Mutating a nanobody against the antiterminator LicT

The target was this sequence from the transcription antiterminator LicT of Dorea: MHIVSAELGNGSNVDVNKITKLINAVLQIVRIHFKIEFNEKSISYERFLTHLKFFATRVFDNTIYQDSMQEIYKVLIEENEYAYSGVRKIVEYIEKQYSYKLTIDERLYLLIHIKRILDEQSE

The starting binder was this nanobody: EVQLVESGGGLVQPGGSLRLSCAASGGDSDMDNVGWFRQAPGKEREFVAAIFLTLGSTAYADSVKGRFTISADNSKNTAYLQMNSLKPEDTAVYYCAKLREDGRYDWGQGTLVTVSS

Predicted complex (target, then binder):
Amino acid sequence: MHIVSAELGNGSNVDVNKITKLINAVLQIVRIHFKIEFNEKSISYERFLTHLKFFATRVFDNTIYQDSMQEIYKVLIEENEYAYSGVRKIVEYIEKQYSYKLTIDERLYLLIHIKRILDEQSE
Amino acid sequence: EVQLVESGGGLVQPGGSLRLSCAASGGDSDMDNVGWFRQAPGKEREFVAAIFLTLGSTAYADSVKGRFTISADNSKNTAYLQMNSLKPEDTAVYYCAKLREDGRYDWGQGTLVTVSS
Repeated sequence: MHIVSAELGNGSNVDVNKITKLINAVLQIVRIHFKIEFNEKSISYERFLTHLKFFATRVFDNTIYQDSMQEIYKVLIEENEYAYSGVRKIVEYIEKQYSYKLTIDERLYLLIHIKRILDEQSE
Repeated sequence: EVQLVESGGGLVQPGGSLRLSCAASGGDSDMDNVGWFRQAPGKEREFVAAIFLTLGSTAYADSVKGRFTISADNSKNTAYLQMNSLKPEDTAVYYCAKLREDGRYDWGQGTLVTVSS
């Protein structure tokens, strides 16, 4: 992740290093928990990385988004428990490591991305 | 940035039906994760229905279950809300919304549904 530092100066180098560390930790959690290897050329992996960059930024800026999907969250978890087990590992890690409480929408987005990646593994 | 345009609103009698459309264009315009929300005058916006194609799931607010059906057609980048057995309390501006990768929502401008009593 070399490109971003050239645009933002010294502050961006520190932010990029923290963002990269968080992203790599989340990717490792997914790899180990589901016993998979990412296809780093896939569109699903690129979309997951893009989401993780925005997610990491929110963790370090403590930005709070409005939750819009609260009514449906329980149903989506029940229908996707295997993928959500990975989301739980990520939630536990982020809350412990960064004292950041994920919103319901943030958990849903992780579920969507993980489900997409897991579906590609059975192809 | 994606643009969302709702259509299909109008005036309808109680018991009638309407089909709303939400067309996406620009940026990331797929309809994998789309919701419908509504706001009546003087009230807070409330959730109506959502479709999550990746999860294979749909969900509905209790007030519309059995009457409303959400669907999406990715070949047209369009989501639909079929509204049947309409009641006066369904009167609202209906908005579609799409989840962005940055965790925010893209919102349409809304389409008015009026159920006369």

The site was mostly helical. Target residues M69, I72, L76, L108, Y109 and I112 offered a hydrophobic surface, accompanied by the basic R47, R58, K115 and R116, the acidic E79, D105 and E106, and a loop from Y65 to M69. Residues are numbered sequentially along each chain, without an antibody numbering scheme. All structures and binding effects described here were computed, not measured.

The first variant, N33I, replaced a CDR1 asparagine that only grazed the target's Y109 and I112. It was predicted to match the starting design. The isoleucine settled against both residues, but the closer fit brought no evident gain.

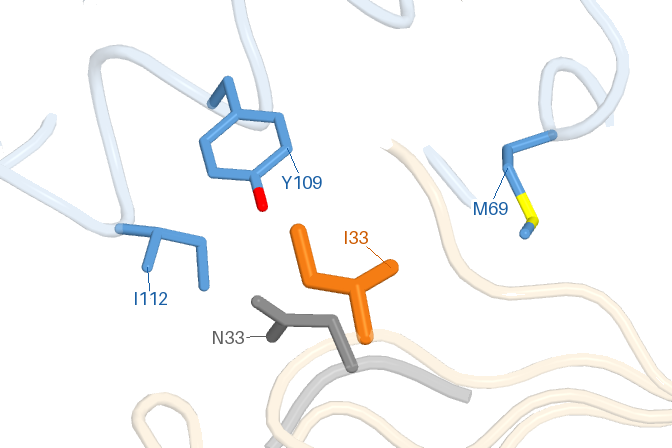
N33I near target residues M69, Y109 and I112, with the old side chain in gray, the new one in orange and the target's residues in blue. Throughout, dashed lines are the polar contacts of just the one model drawn; the text counts only contacts that most of the models share.

D28V removed a CDR1 salt bridge to the target's R47, and modelled binding held roughly steady. The valine found no lasting contact. Binder residues D30 and E101 also paired with R47 at the start, which may have made D28 dispensable.

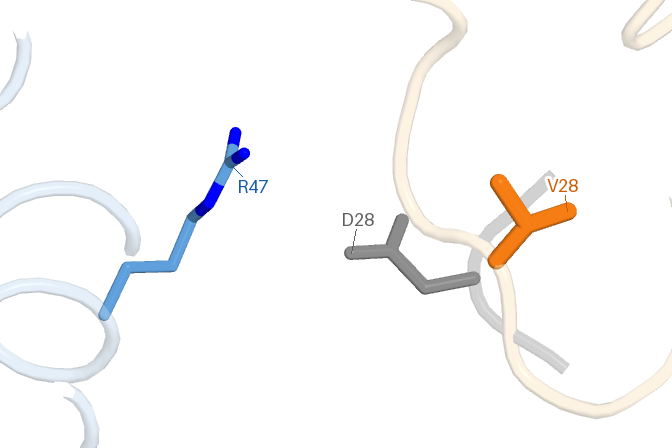
D28V beside target residue R47.

In CDR2, T54 lay against the target's I112, K115 and R116 and hydrogen-bonded to R116. With T54V, the binder likely ranked alongside the starting design. Valine, nearly the same shape, kept the packing without the hydrogen bond, suggesting that the hydroxyl contributed little.

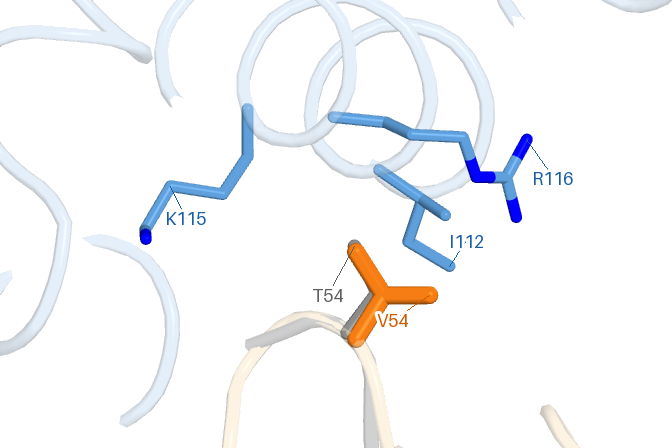
T54V with target residues I112, K115 and R116.

T54L/D102E changed that threonine together with a CDR3 aspartate, which touched the target's F54 and made a backbone hydrogen bond to its R58. The pair was expected to make the nanobody a looser partner. No reliable binding arrangement emerged, so although either longer side chain might have fitted poorly, neither could be singled out.

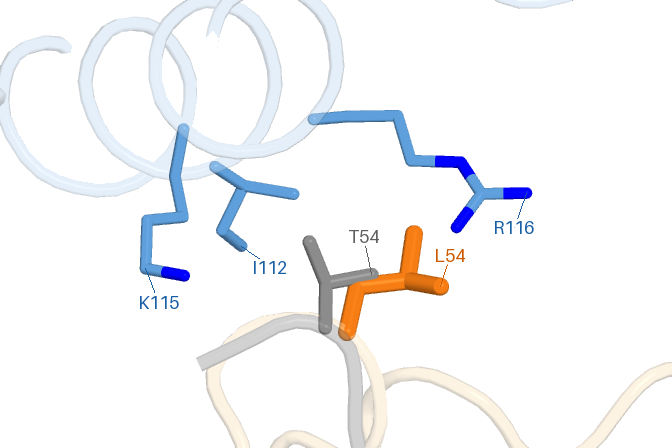
T54L with target residues I112, K115 and R116.

S57L/E101T altered a CDR2 serine hydrogen-bonded to the target's E79, and a CDR3 glutamate that paired with its R47, lay against F54 and hydrogen-bonded to H51 and H113. This variant was probably a weaker binder than the starting design. It could not be placed on the target with confidence, perhaps because polar anchors in both loops went at once.

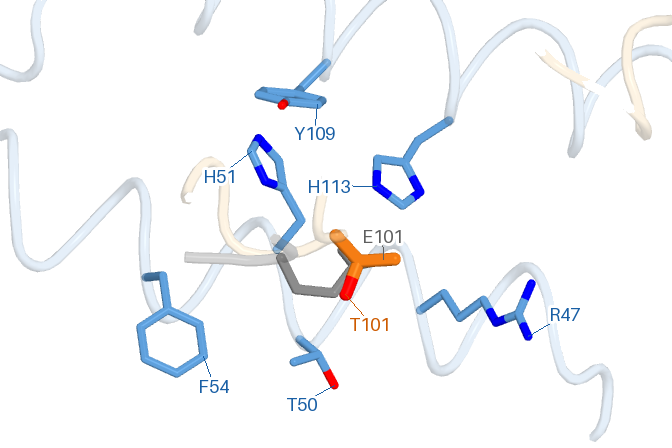
E101T among target residues R47, H51, F54 and H113.

R104W replaced a CDR3 arginine resting on the target's Y65, and did essentially nothing to predicted binding. The tryptophan stayed on Y65, and the backbone at binder positions 103 and 104 gained hydrogen bonds to it. Binder L99 lost its backbone bond to the target's Y109, however, so gains and losses may have cancelled.

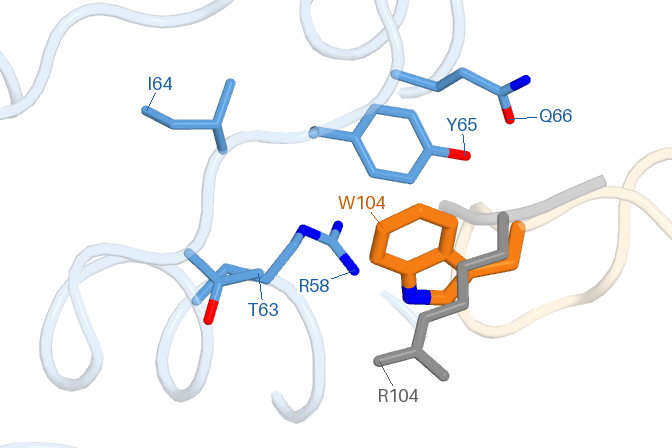
R104W near target residues R58, Y65 and Q66.

D32P took away the salt bridge between CDR1 and the target's R116. The calculations left the starting design as the better binder, and gave no dependable position for the variant. Either the missing charge or proline's constraint on the backbone could have been responsible.

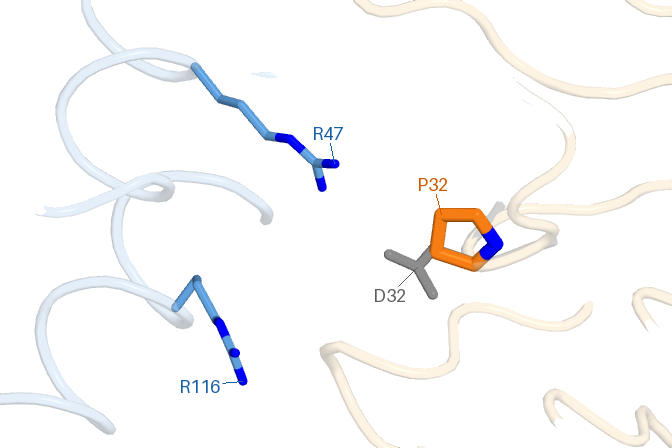
D32P with target residues R47 and R116.

D32V removed the same salt bridge using valine, and modelled binding dropped. Again the complex was uncertain. Since both replacements fared worse, the likelier cause was loss of the aspartate, whether for its pairing with the target's R116 or its effect on loop shape.

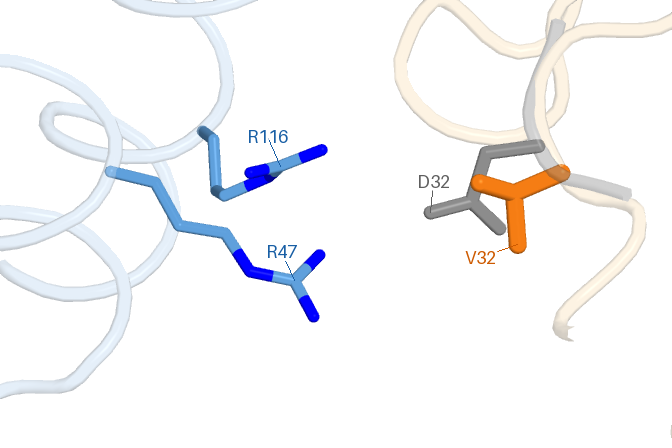
D32V with target residues R47 and R116.

S29F/G103L changed a CDR1 serine with no stable target contact and a CDR3 glycine that just brushed the target's R58 and Y65. With both, the binder likely ranked above the starting design, and it became the best design so far. F29 remained free of steady contacts, whereas L103 nestled among the target's R58, Y65, D105 and E106. Binder N33 also gained a hydrogen bond to the target's Y109, while binder D102 let go of F54 and R58. Leucine filling space that glycine left empty was a plausible explanation, but neither mutation was tested alone.

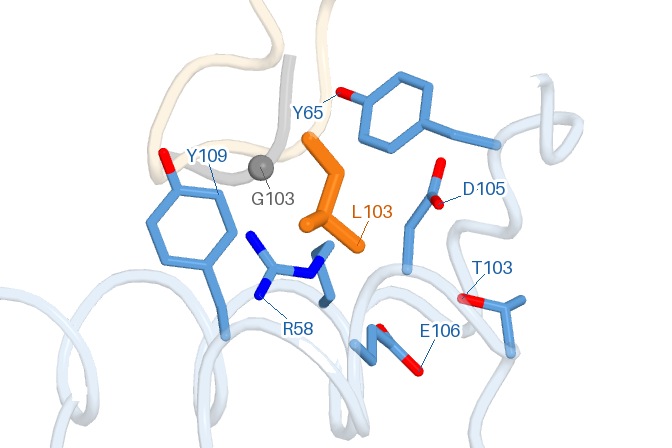
G103L among target residues R58, Y65, D105 and E106.

On that background, N33V replaced the asparagine now hydrogen-bonded to the target's Y109. It was predicted to make a tighter partner and was carried forward. Valine lay against Y109, and framework residue F47 picked up the target's M69 as binder Y105 lost it. A compact hydrophobic group seemed to suit this spot. The earlier isoleucine's lack of effect could have reflected its extra bulk or the different background.

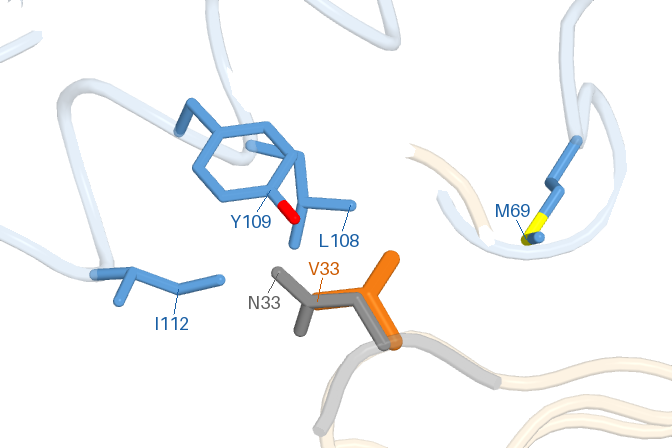
N33V with target residues M69, L108, Y109 and I112.

T58I/L103R changed a CDR2 threonine at the fringe of the target's V75, along with the leucine lodged among its R58, Y65, D105 and E106. The resulting binder was probably far weaker than the best design so far. I58 remained peripheral, while R103 brought positive charge close to the target's R58, and binder V33 came off Y109. Repulsion between the arginines was the likely culprit despite the nearby acids, though a contribution from T58I could not be excluded.

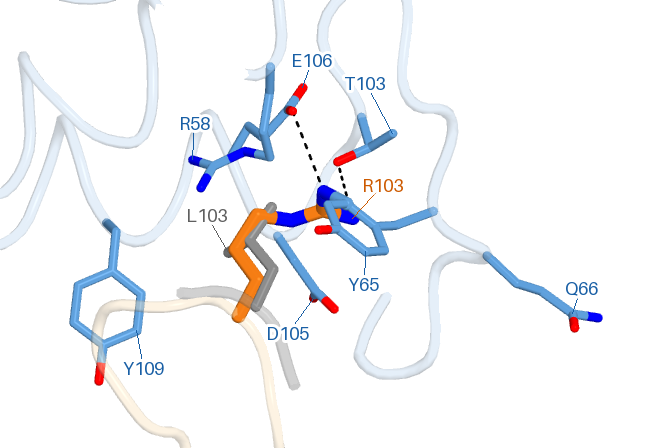
L103R among target residues R58, Y65, D105 and E106.

L99W/Y105K changed two CDR3 residues. L99 touched the target's D105 and Y109, with a backbone hydrogen bond to the latter, and Y105 hydrogen-bonded to the target's D105. Together the mutations reduced predicted binding. W99 kept Y109 and reached M69, but K105 made no lasting contact, so both residues lost their hold on the target's D105. That loss or crowding by tryptophan might explain the result.

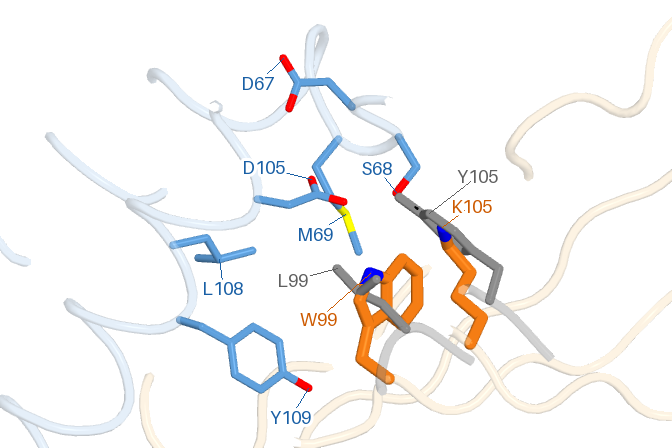
L99W/Y105K near target residues S68, M69, D105 and Y109.

G35E replaced a CDR1 glycine in marginal contact with the target's M69. The best design so far was expected to remain the better binder. The glutamate only skimmed S68 and M69, while binder F47 and A50 lost M69 and binder Y105 traded its hydrogen bond to the target's D105 for one to S68. An unpaired charge beside a hydrophobic surface probably disturbed its neighbours.

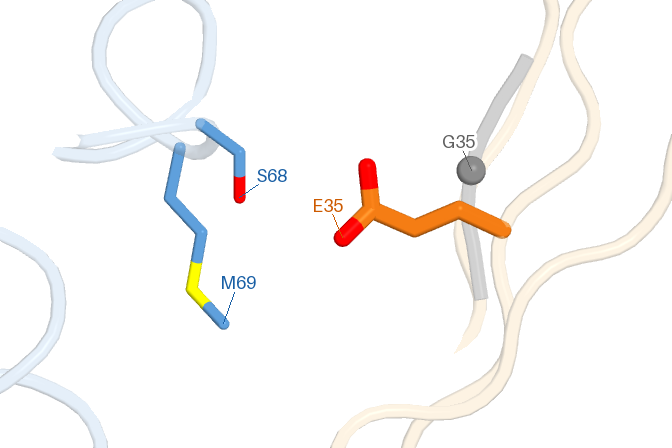
G35E beside target residues S68 and M69.

F52V shrank a CDR2 phenylalanine that sat against the target's M69, I72 and L108. Modelled binding rose, and this became the best design so far. The valine touched I72, L76 and I112, while binder V33 reached M69, A50 moved from M69 to I72, and S57 met L76. Some contacts were lost, including binder T54 with I112, but removing the ring may have let the surrounding residues seat more snugly.

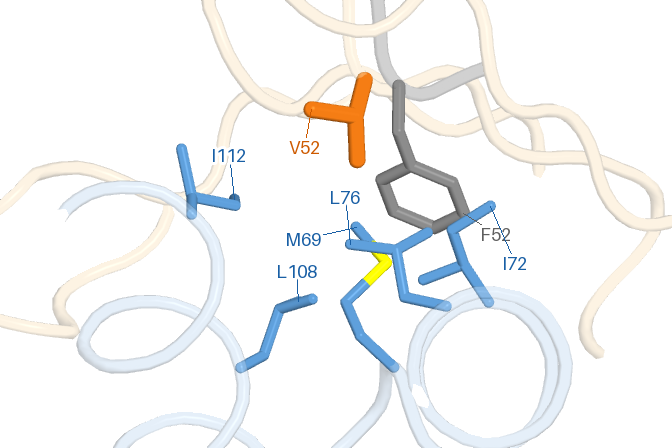
F52V among target residues M69, I72, L76, L108 and I112.

R104L revisited the CDR3 arginine on the target's Y65, and likely ranked level with the best design so far. Leucine kept that contact. Arginine, tryptophan and leucine all served, suggesting that this position supplied surface for Y65 and did not need a charge.

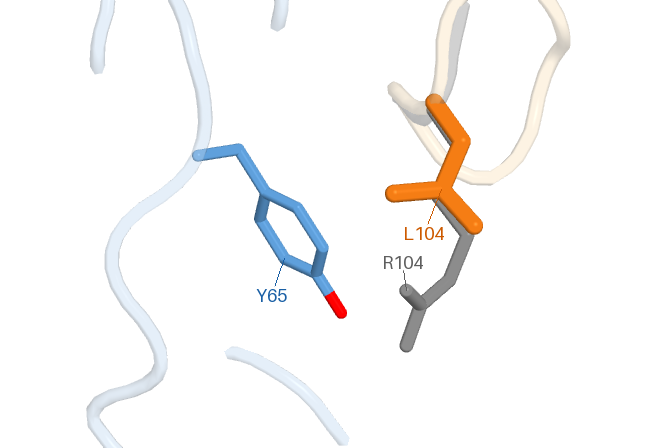
R104L against target residue Y65.

S57L, now on its own, replaced the CDR2 serine that touched the target's L76 and hydrogen-bonded to E79. It was predicted to make a looser partner. Leucine kept L76 but could not bond to E79, which suggested that the hydroxyl mattered and that this mutation may also have contributed to the S57L/E101T result.

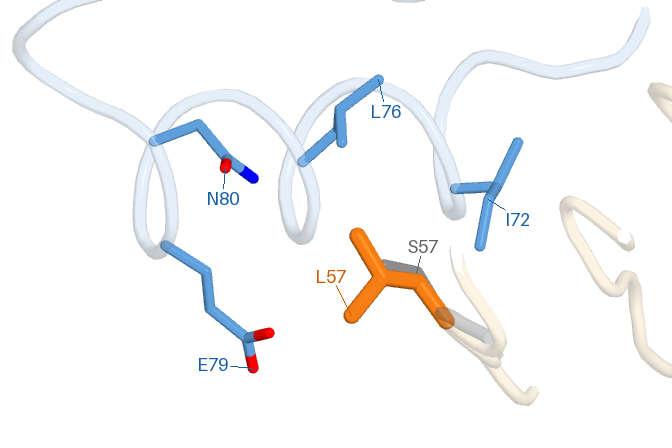
S57L near target residues I72, L76 and E79.

The best design overall carried S29F/N33V/F52V/G103L. It was predicted to bind far better than the starting nanobody, with a confidently modelled interface.

Its sequence was: EVQLVESGGGLVQPGGSLRLSCAASGGDFDMDVVGWFRQAPGKEREFVAAIVLTLGSTAYADSVKGRFTISADNSKNTAYLQMNSLKPEDTAVYYCAKLREDLRYDWGQGTLVTVSS

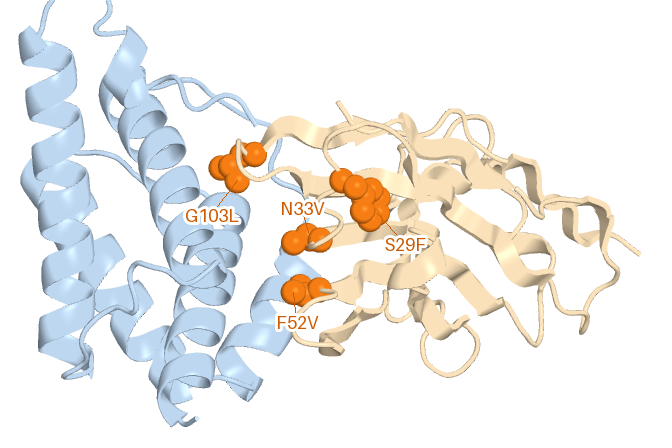
The whole final complex, with the target in pale blue, the binder in pale orange and the side chains that differ from the start as orange spheres.

For this target, the predictions favor compact hydrophobic side chains over the surface formed by M69, I72, L76, L108, Y109 and I112. Valines at binder positions 33 and 52 suited it, supported by F37, A50, L55 and L99. They also favor leucine at binder position 103, among the target's R58, Y65, D105 and E106, although it only ever arrived together with F29.

Around that core, the predictions favor keeping a small hydrogen-bond donor at binder position 57 for the target's E79. Binder E101, bonded to H51 and H113, and binder Y105, bonded to the target's D105, also look worth keeping, though neither was mutated alone. Aspartate remains the safer choice at binder position 32, even though its salt bridge was not among the final contacts. Binder positions 28 and 104 tolerated hydrophobic replacements, and 54 accepted valine. The predictions argue against glutamate at binder position 35, a bulky ring at 52 and, less directly, positive charge at 103 beside the target's R58.